# Design review: a nanobody against PTS sugar transporter subunit IIA

The starting design was a nanobody that rested all three CDR loops against PTS sugar transporter subunit IIA from Eubacteriaceae. All structures and outcomes here were computed by a structure prediction model, and real binding may differ.

Target sequence: MDEKIEEVFHDVLLLSDIKTKEEVIKKMSDYLLDKGYITDEYYLATIERETIFPTGLPTKPIGTAIPHSEAENVVKPAVILAVLNNTVKFSDMSNRENEIDVGIVFLMALKGENNQINYLRNIADFCKEEENVLKIYNSKCKKEAMVIFSEEILMQST

Starting nanobody: QVQLVESGGGLVQAGGSLRLSCAASGYISSSTNMGWFRQAPGKEREGVAAMLPVFGITLYADSVKGRFTISRDKGKNTVYLQMDSLKPEDTATYYCAASNSLDIGARPDQWGQGTQVTVSS

Backbone model:
Amino acid sequence: MDEKIEEVFHDVLLLSDIKTKEEVIKKMSDYLLDKGYITDEYYLATIERETIFPTGLPTKPIGTAIPHSEAENVVKPAVILAVLNNTVKFSDMSNRENEIDVGIVFLMALKGENNQINYLRNIADFCKEEENVLKIYNSKCKKEAMVIFSEEILMQST
Amino acid sequence: QVQLVESGGGLVQAGGSLRLSCAASGYISSSTNMGWFRQAPGKEREGVAAMLPVFGITLYADSVKGRFTISRDKGKNTVYLQMDSLKPEDTATYYCAASNSLDIGARPDQWGQGTQVTVSS
Repeated sequence: MDEKIEEVFHDVLLLSDIKTKEEVIKKMSDYLLDKGYITDEYYLATIERETIFPTGLPTKPIGTAIPHSEAENVVKPAVILAVLNNTVKFSDMSNRENEIDVGIVFLMALKGENNQINYLRNIADFCKEEENVLKIYNSKCKKEAMVIFSEEILMQST
Repeated sequence: QVQLVESGGGLVQAGGSLRLSCAASGYISSSTNMGWFRQAPGKEREGVAAMLPVFGITLYADSVKGRFTISRDKGKNTVYLQMDSLKPEDTATYYCAASNSLDIGARPDQWGQGTQVTVSS
């Protein structure tokens, strides 16, 4: 077992006029690819996984999604957040026949030694409260969204 | 380092019930995802039921919805599968799995050794 722990990169993207879940995942993947966090295969692997194992969550008032890929497609770990000015359809994690209007997307590019469950717990705990979901969805700039992400979801001092 | 041990399998007539147990030999976080899988001879292993406690979601295969119930003992590292209205098609080896990822069946951190369930007609 490799005992070395890599720091996880965190960032926020504010995206406009996104039309599909494929488009939001593509933009987030291209961002990470350009920075060297993922391989060329990451995007298509994530889309394929999302089709088979959807990640849409019916959080209120706006839905959330947590697309991700296999660890083999991750070069360095990153978890980034996209906040849309609109919504796009993702399939419901618990019932793939249902669609969720998603405006908040977490792209999780994690390796096997990274603590995925802590991210999931923090996201779920934050998104249980409609006030929290609305606060991050209504963020007006990257700085505001990043403060919320860091302090209230990642539980870090900013 | 954590071992999962299934028990409760056996032979039962169609229409009967069985309750499977999966006990962990060490600590498993209350947030860890846990599920039941099965494999019949000559078939691929398939998911039966899962608990994703972080999201408060339980998932069931369409073939078992309404007949099987997954549950977890409060304060214990034991997961159960209550199987009612059993059919011959439910005959398989049943496996318990635990994972800290969303994809329990694709990447389980731990598998049990399995317990045989045989449903006679």

Numbering is sequential along each chain and follows no antibody scheme. In CDR2, F55 lay in a hydrophobic patch formed by target L57, I66, M93, L120 and A124. Binder V54 leaned on the target helix carrying I117, L120 and R121, while binder I57 and L59 covered the loop around target S94. In CDR3, L102 packed against target H68 and L120, and binder D103 formed a salt bridge with target R49. CDR1 supplied a hydrogen bond from S31 to target R121.

This design was the first reference, meaning the best design so far, from which each step was made and against which it was judged.

## Step 1: N33D, L102F

N33D with L102F was predicted to destabilize the complex greatly. Binder N33 had only grazed target I117, whereas L102 had packed against target H68 and L120. A rigid ring may not fit the leucine's space, but no reliable pose emerged, and the new charge at 33 could also have mattered.

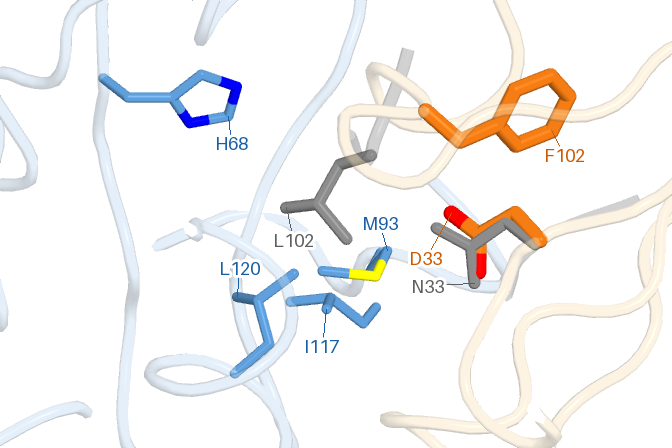
L102F and N33D overlaid on the reference pose near target H68, M93, I117 and L120, with old side chains gray, new ones orange and target residues blue. The close-ups each come from a single predicted structure, whose polar contacts are dashed; the description keeps to bonds found in a majority of the models.

## Step 2: N33D, F55W, L59V, D103N

A large destabilization was predicted for N33D, F55W, L59V and D103N, and the nanobody could not be placed with confidence. Tryptophan may have crowded the target's hydrophobic patch, and asparagine lacked the charge that had paired with target R49.

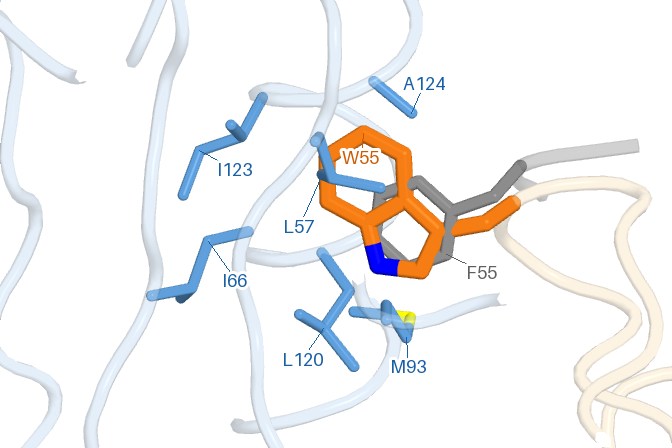
F55W among target L57, I66, M93, L120, I123 and A124.

## Step 3: L52V, V54S, F55M, S101H

Together, L52V, V54S, F55M and S101H were predicted to destabilize the complex severely, leaving its arrangement uncertain. Binder L52 and S101 had been marginal contacts. The likelier causes were a polar serine replacing V54 against the target helix and the loss of the F55 ring.

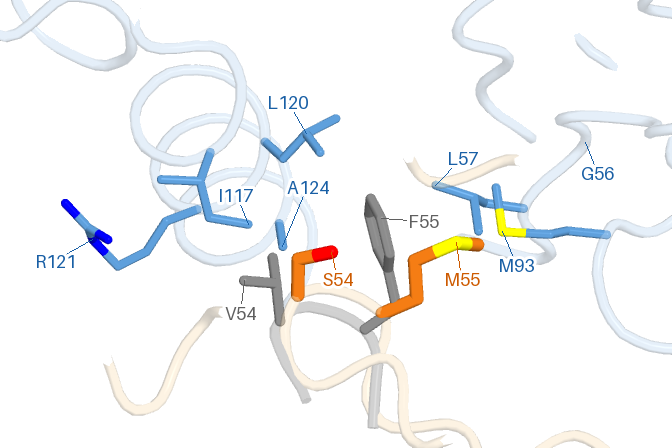
F55M and V54S overlaid on the reference pose near target L57, M93, I117, L120 and R121.

## Step 4: F55L, S101I, L102N, R107K

F55L, S101I, L102N and R107K gave a much less stable predicted complex, with no dependable pose. Binder F55 and L102 had both covered target L120. Shrinking one and making the other polar plausibly weakened that packing, although no edit was isolated.

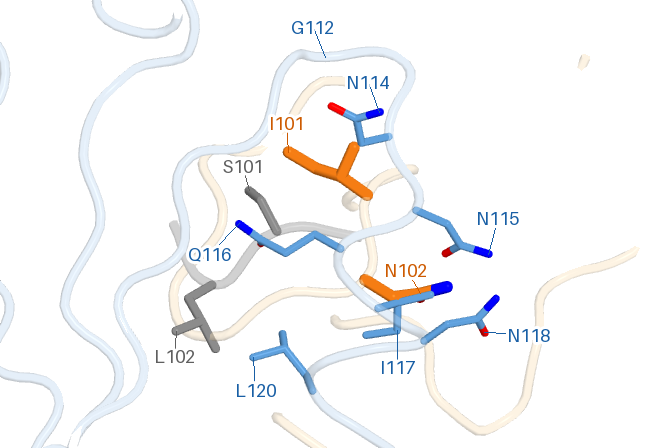
L102N and S101I overlaid on the reference pose near target Q116, I117 and L120.

## Step 5: G105M

G105M was predicted to stabilize the complex and entered the reference. The glycine had made no lasting contact, whereas methionine reached from CDR3 to target F53. Its flexible, nonpolar side chain suits an aromatic face, which probably explained the gain. Binder L59 and L102 also picked up target M93, and L102 reached target I66.

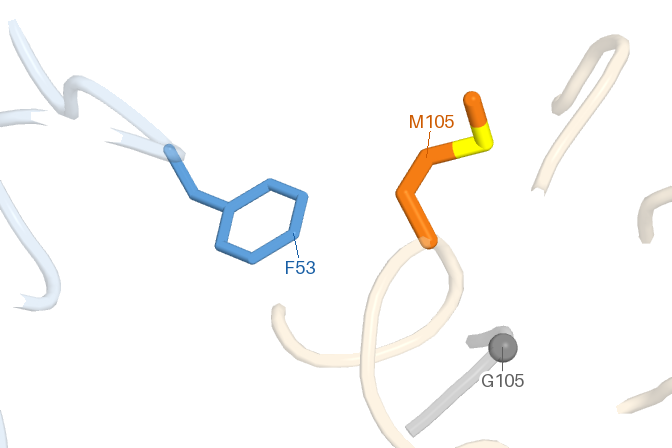
G105M beside target F53.

## Step 6: D103Q

D103Q alone was predicted to destabilize the complex sharply. Aspartate had held a salt bridge to target R49 and a hydrogen bond to target H68, while glutamine merely lay against target R49 and E70. Packing also shifted around target M93 and I66, but the lost charge pair seemed the most direct explanation.

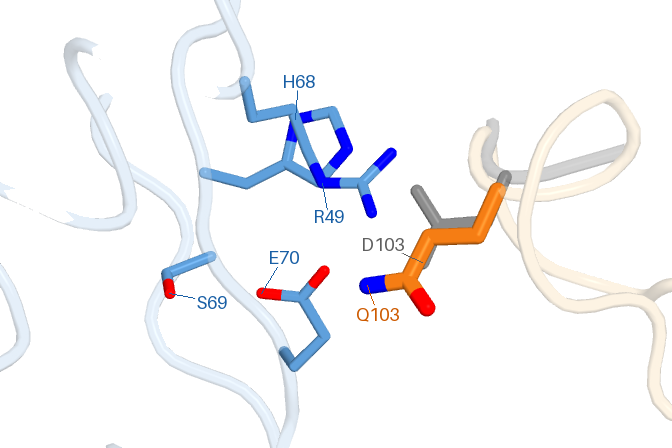
D103Q with target R49, H68, S69 and E70.

## Step 7: S31T, A106V

The pair S31T and A106V was predicted to destabilize the complex. Before and after, binder residue 31 skimmed target I117 and R121, and residue 106 rested on target F53, so the local contacts explained little. Elsewhere, binder L59 lost target S94 and binder L102 lost target I66, while F55 regained target M93.

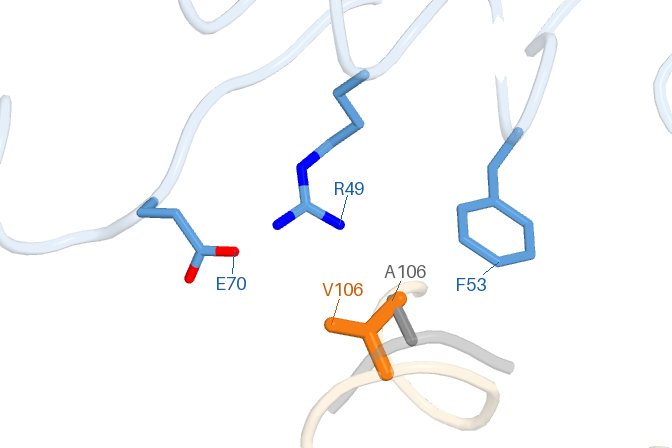
A106V near target R49, F53 and E70.

## Step 8: L52I, S101T

Stabilization was predicted for L52I with S101T, and both were carried forward. Binder residue 52 still only brushed target M93, and residue 101 still lay against target Q116. The contact gained was elsewhere, between binder F55 and target M93. Both new side chains are β-branched and may have steadied their loops.

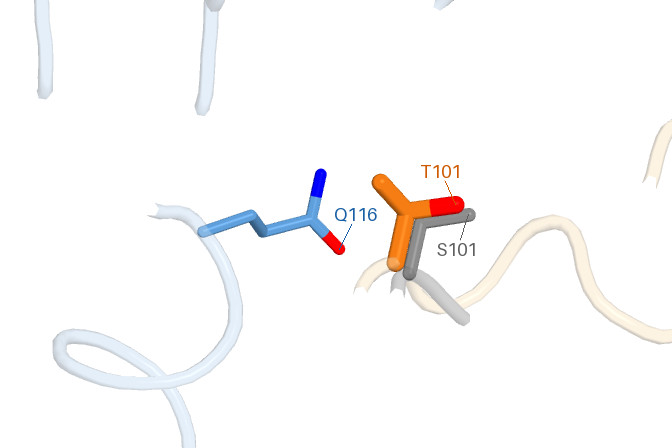
S101T beside target Q116.

## Step 9: T58I, N100S, T101S, A106L

T58I, N100S, T101S and A106L were predicted to destabilize the complex. Binder residue 100 lost its backbone hydrogen bond to target I117, and residue 101 loosened from target Q116, suggesting a less secure CDR3. Binder residue 58 gave up a faint contact with target S94, while L106 stayed on target F53.

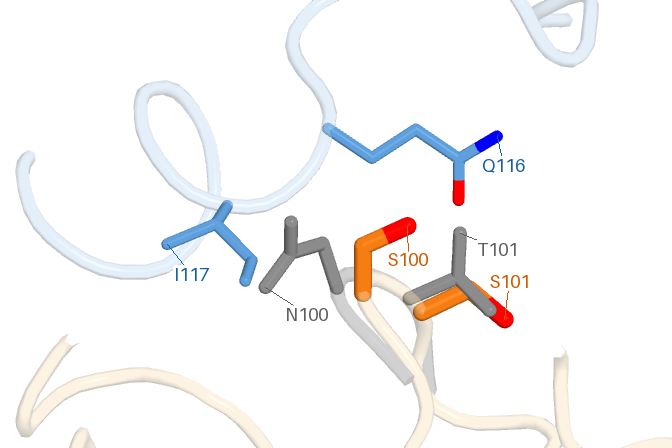
N100S and T101S with target Q116 and I117.

## Step 10: S31Y, L59Y

With S31Y and L59Y, the predicted complex became less stable. Binder Y31 packed against target I117 and R121 but lacked the serine's hydrogen bond to the arginine. Binder Y59 lost the leucine's contact with target M93, and N100 stopped packing against target I117. The added bulk apparently did not repay these losses.

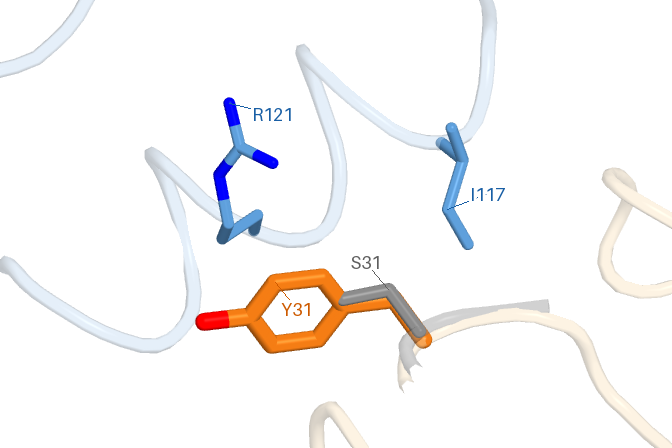
S31Y beside target I117 and R121.

## Step 11: N33L, T58A, N100Q, D103E

N33L, T58A, N100Q and D103E were predicted to stabilize the complex, and all joined the reference. Binder L33 made a new hydrophobic contact with target I117, a plausible source of the gain, though it was never tested alone. Binder A58 remained peripheral.

There were apparent costs. Binder Q100 lost the backbone hydrogen bond to target I117, and L102 left target M93. Binder E103 kept the salt bridge to target R49, but dropped the bond to target H68 and sat near the like charge of target E70.

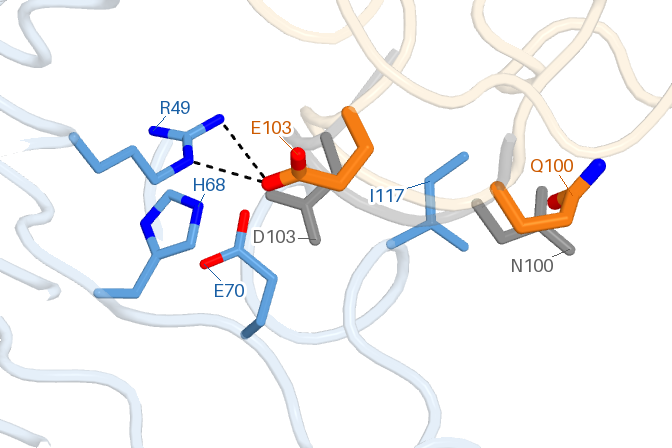
D103E and N100Q with target R49, H68, E70 and I117.

## Step 12: T32G, I52T, A106G, R107H

Strong destabilization was predicted for T32G, I52T, A106G and R107H, and no trustworthy pose was found. Of these binder residues, only A106 had been firmly in contact, against target F53. The glycines may have made CDR1 and CDR3 too flexible, but the contacts did not settle the cause.

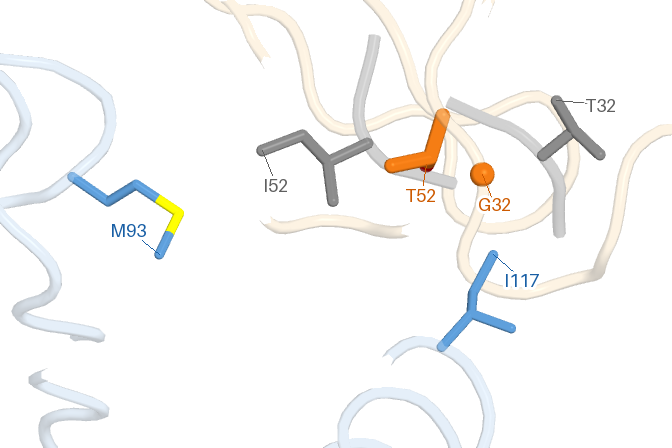
I52T and T32G overlaid on the reference pose near target M93 and I117.

## Step 13: E103W

E103W was predicted to destabilize the complex. Tryptophan exchanged the salt bridge for packing against target R49, S69 and E70, while binder R107 formed a salt bridge with target E70. These gains may have partly offset the missing acid.

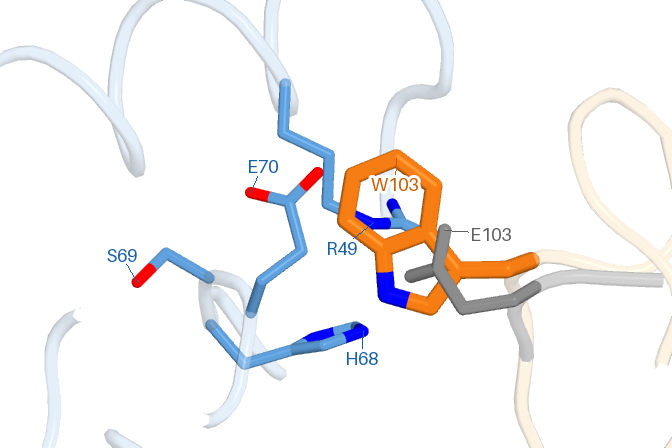
E103W with target R49, H68, S69 and E70.

## Step 14: S31F, F55Y, L102A, E103K

Predicted stability fell steeply with S31F, F55Y, L102A and E103K, and the pose was unresolved. In the reference arrangement, lysine would face the positive target R49, and tyrosine would bring a hydroxyl into the hydrophobic patch. Losing the binder's S31 hydrogen bond and L102 packing could also have contributed.

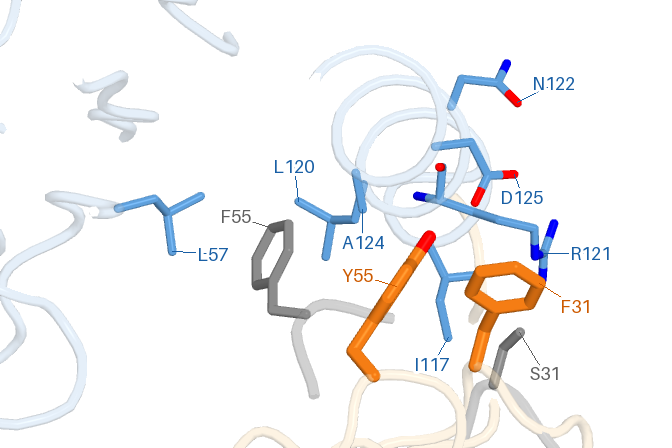
F55Y and S31F overlaid on the reference pose near target L57, I117, L120, R121 and A124.

## Step 15: F55I, I57V

F55I with I57V was predicted to destabilize the complex greatly. Binder V57 kept the contacts with target M93 and S94. Binder I55 held target M93 and L120 but no longer reached target L57, I66 or A124, suggesting that it was too short to fill the patch.

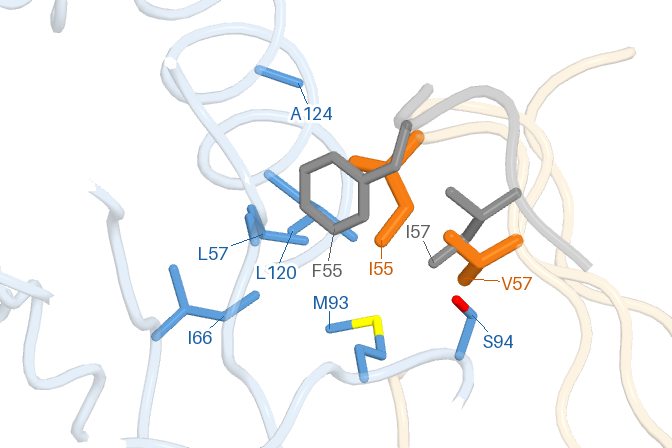
F55I and I57V among target L57, I66, M93, S94, L120 and A124.

## Step 16: I57V, L59G

For I57V and L59G, the prediction was a far less stable complex without a settled pose. Both binder residues had covered target M93. Trimming them together probably exposed it, and glycine may also have loosened the binder's strand.

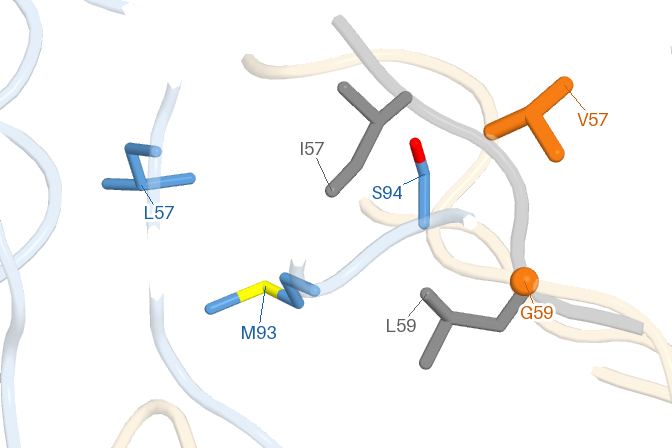
I57V and L59G overlaid on the reference pose near target L57, M93 and S94.

## Step 17: S31L

By itself, S31L was predicted to destabilize the complex severely. Serine had packed against target I117 and hydrogen-bonded to target R121. Leucine could not make that bond and scarcely met I117, which binder L33 also lost. The larger side chain may have pushed CDR1 off the helix.

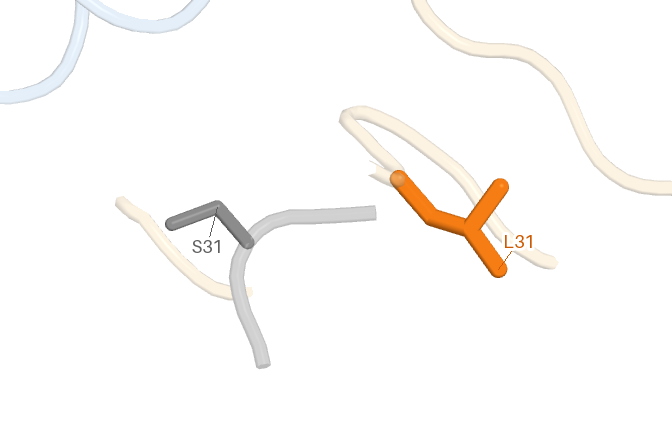
S31L, with the earlier binder overlaid on the new pose.

## What the target favors

The best design came from step 11 and was predicted to form a far more stable complex than the start, with a confidently modelled interface. It carried N33L, L52I, T58A, N100Q, S101T, D103E and G105M.

Final nanobody: QVQLVESGGGLVQAGGSLRLSCAASGYISSSTLMGWFRQAPGKEREGVAAMIPVFGIALYADSVKGRFTISRDKGKNTVYLQMDSLKPEDTATYYCAASQTLEIMARPDQWGQGTQVTVSS

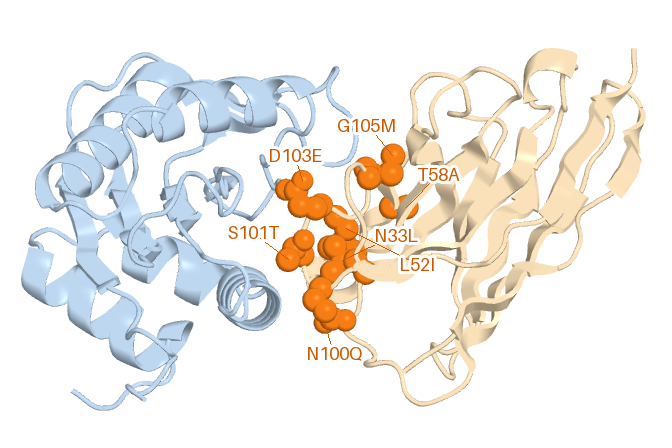
The whole final complex, with the target pale blue, the binder pale orange and side chains that differ from the start as orange spheres.

The predictions favored a hydrophobic center: binder F55 spanning the patch around target L120, supported by binder V54 and L102, with binder I57 and L59 over target M93. They also favored an acid at binder position 103 facing target R49, a small hydrogen-bonding serine at 31 facing target R121, and methionine at 105 on target F53. Binder L33 on target I117 and binder T101 on target Q116 belonged to favorable combinations, though their separate worth remained unknown.

The clearest things to avoid were removing the negative charge at binder position 103 and putting a bulky residue at 31, as single edits showed. Every variant that replaced binder F55, I57, L59, L102 or A106 was also predicted to destabilize the complex, but always in company with other edits.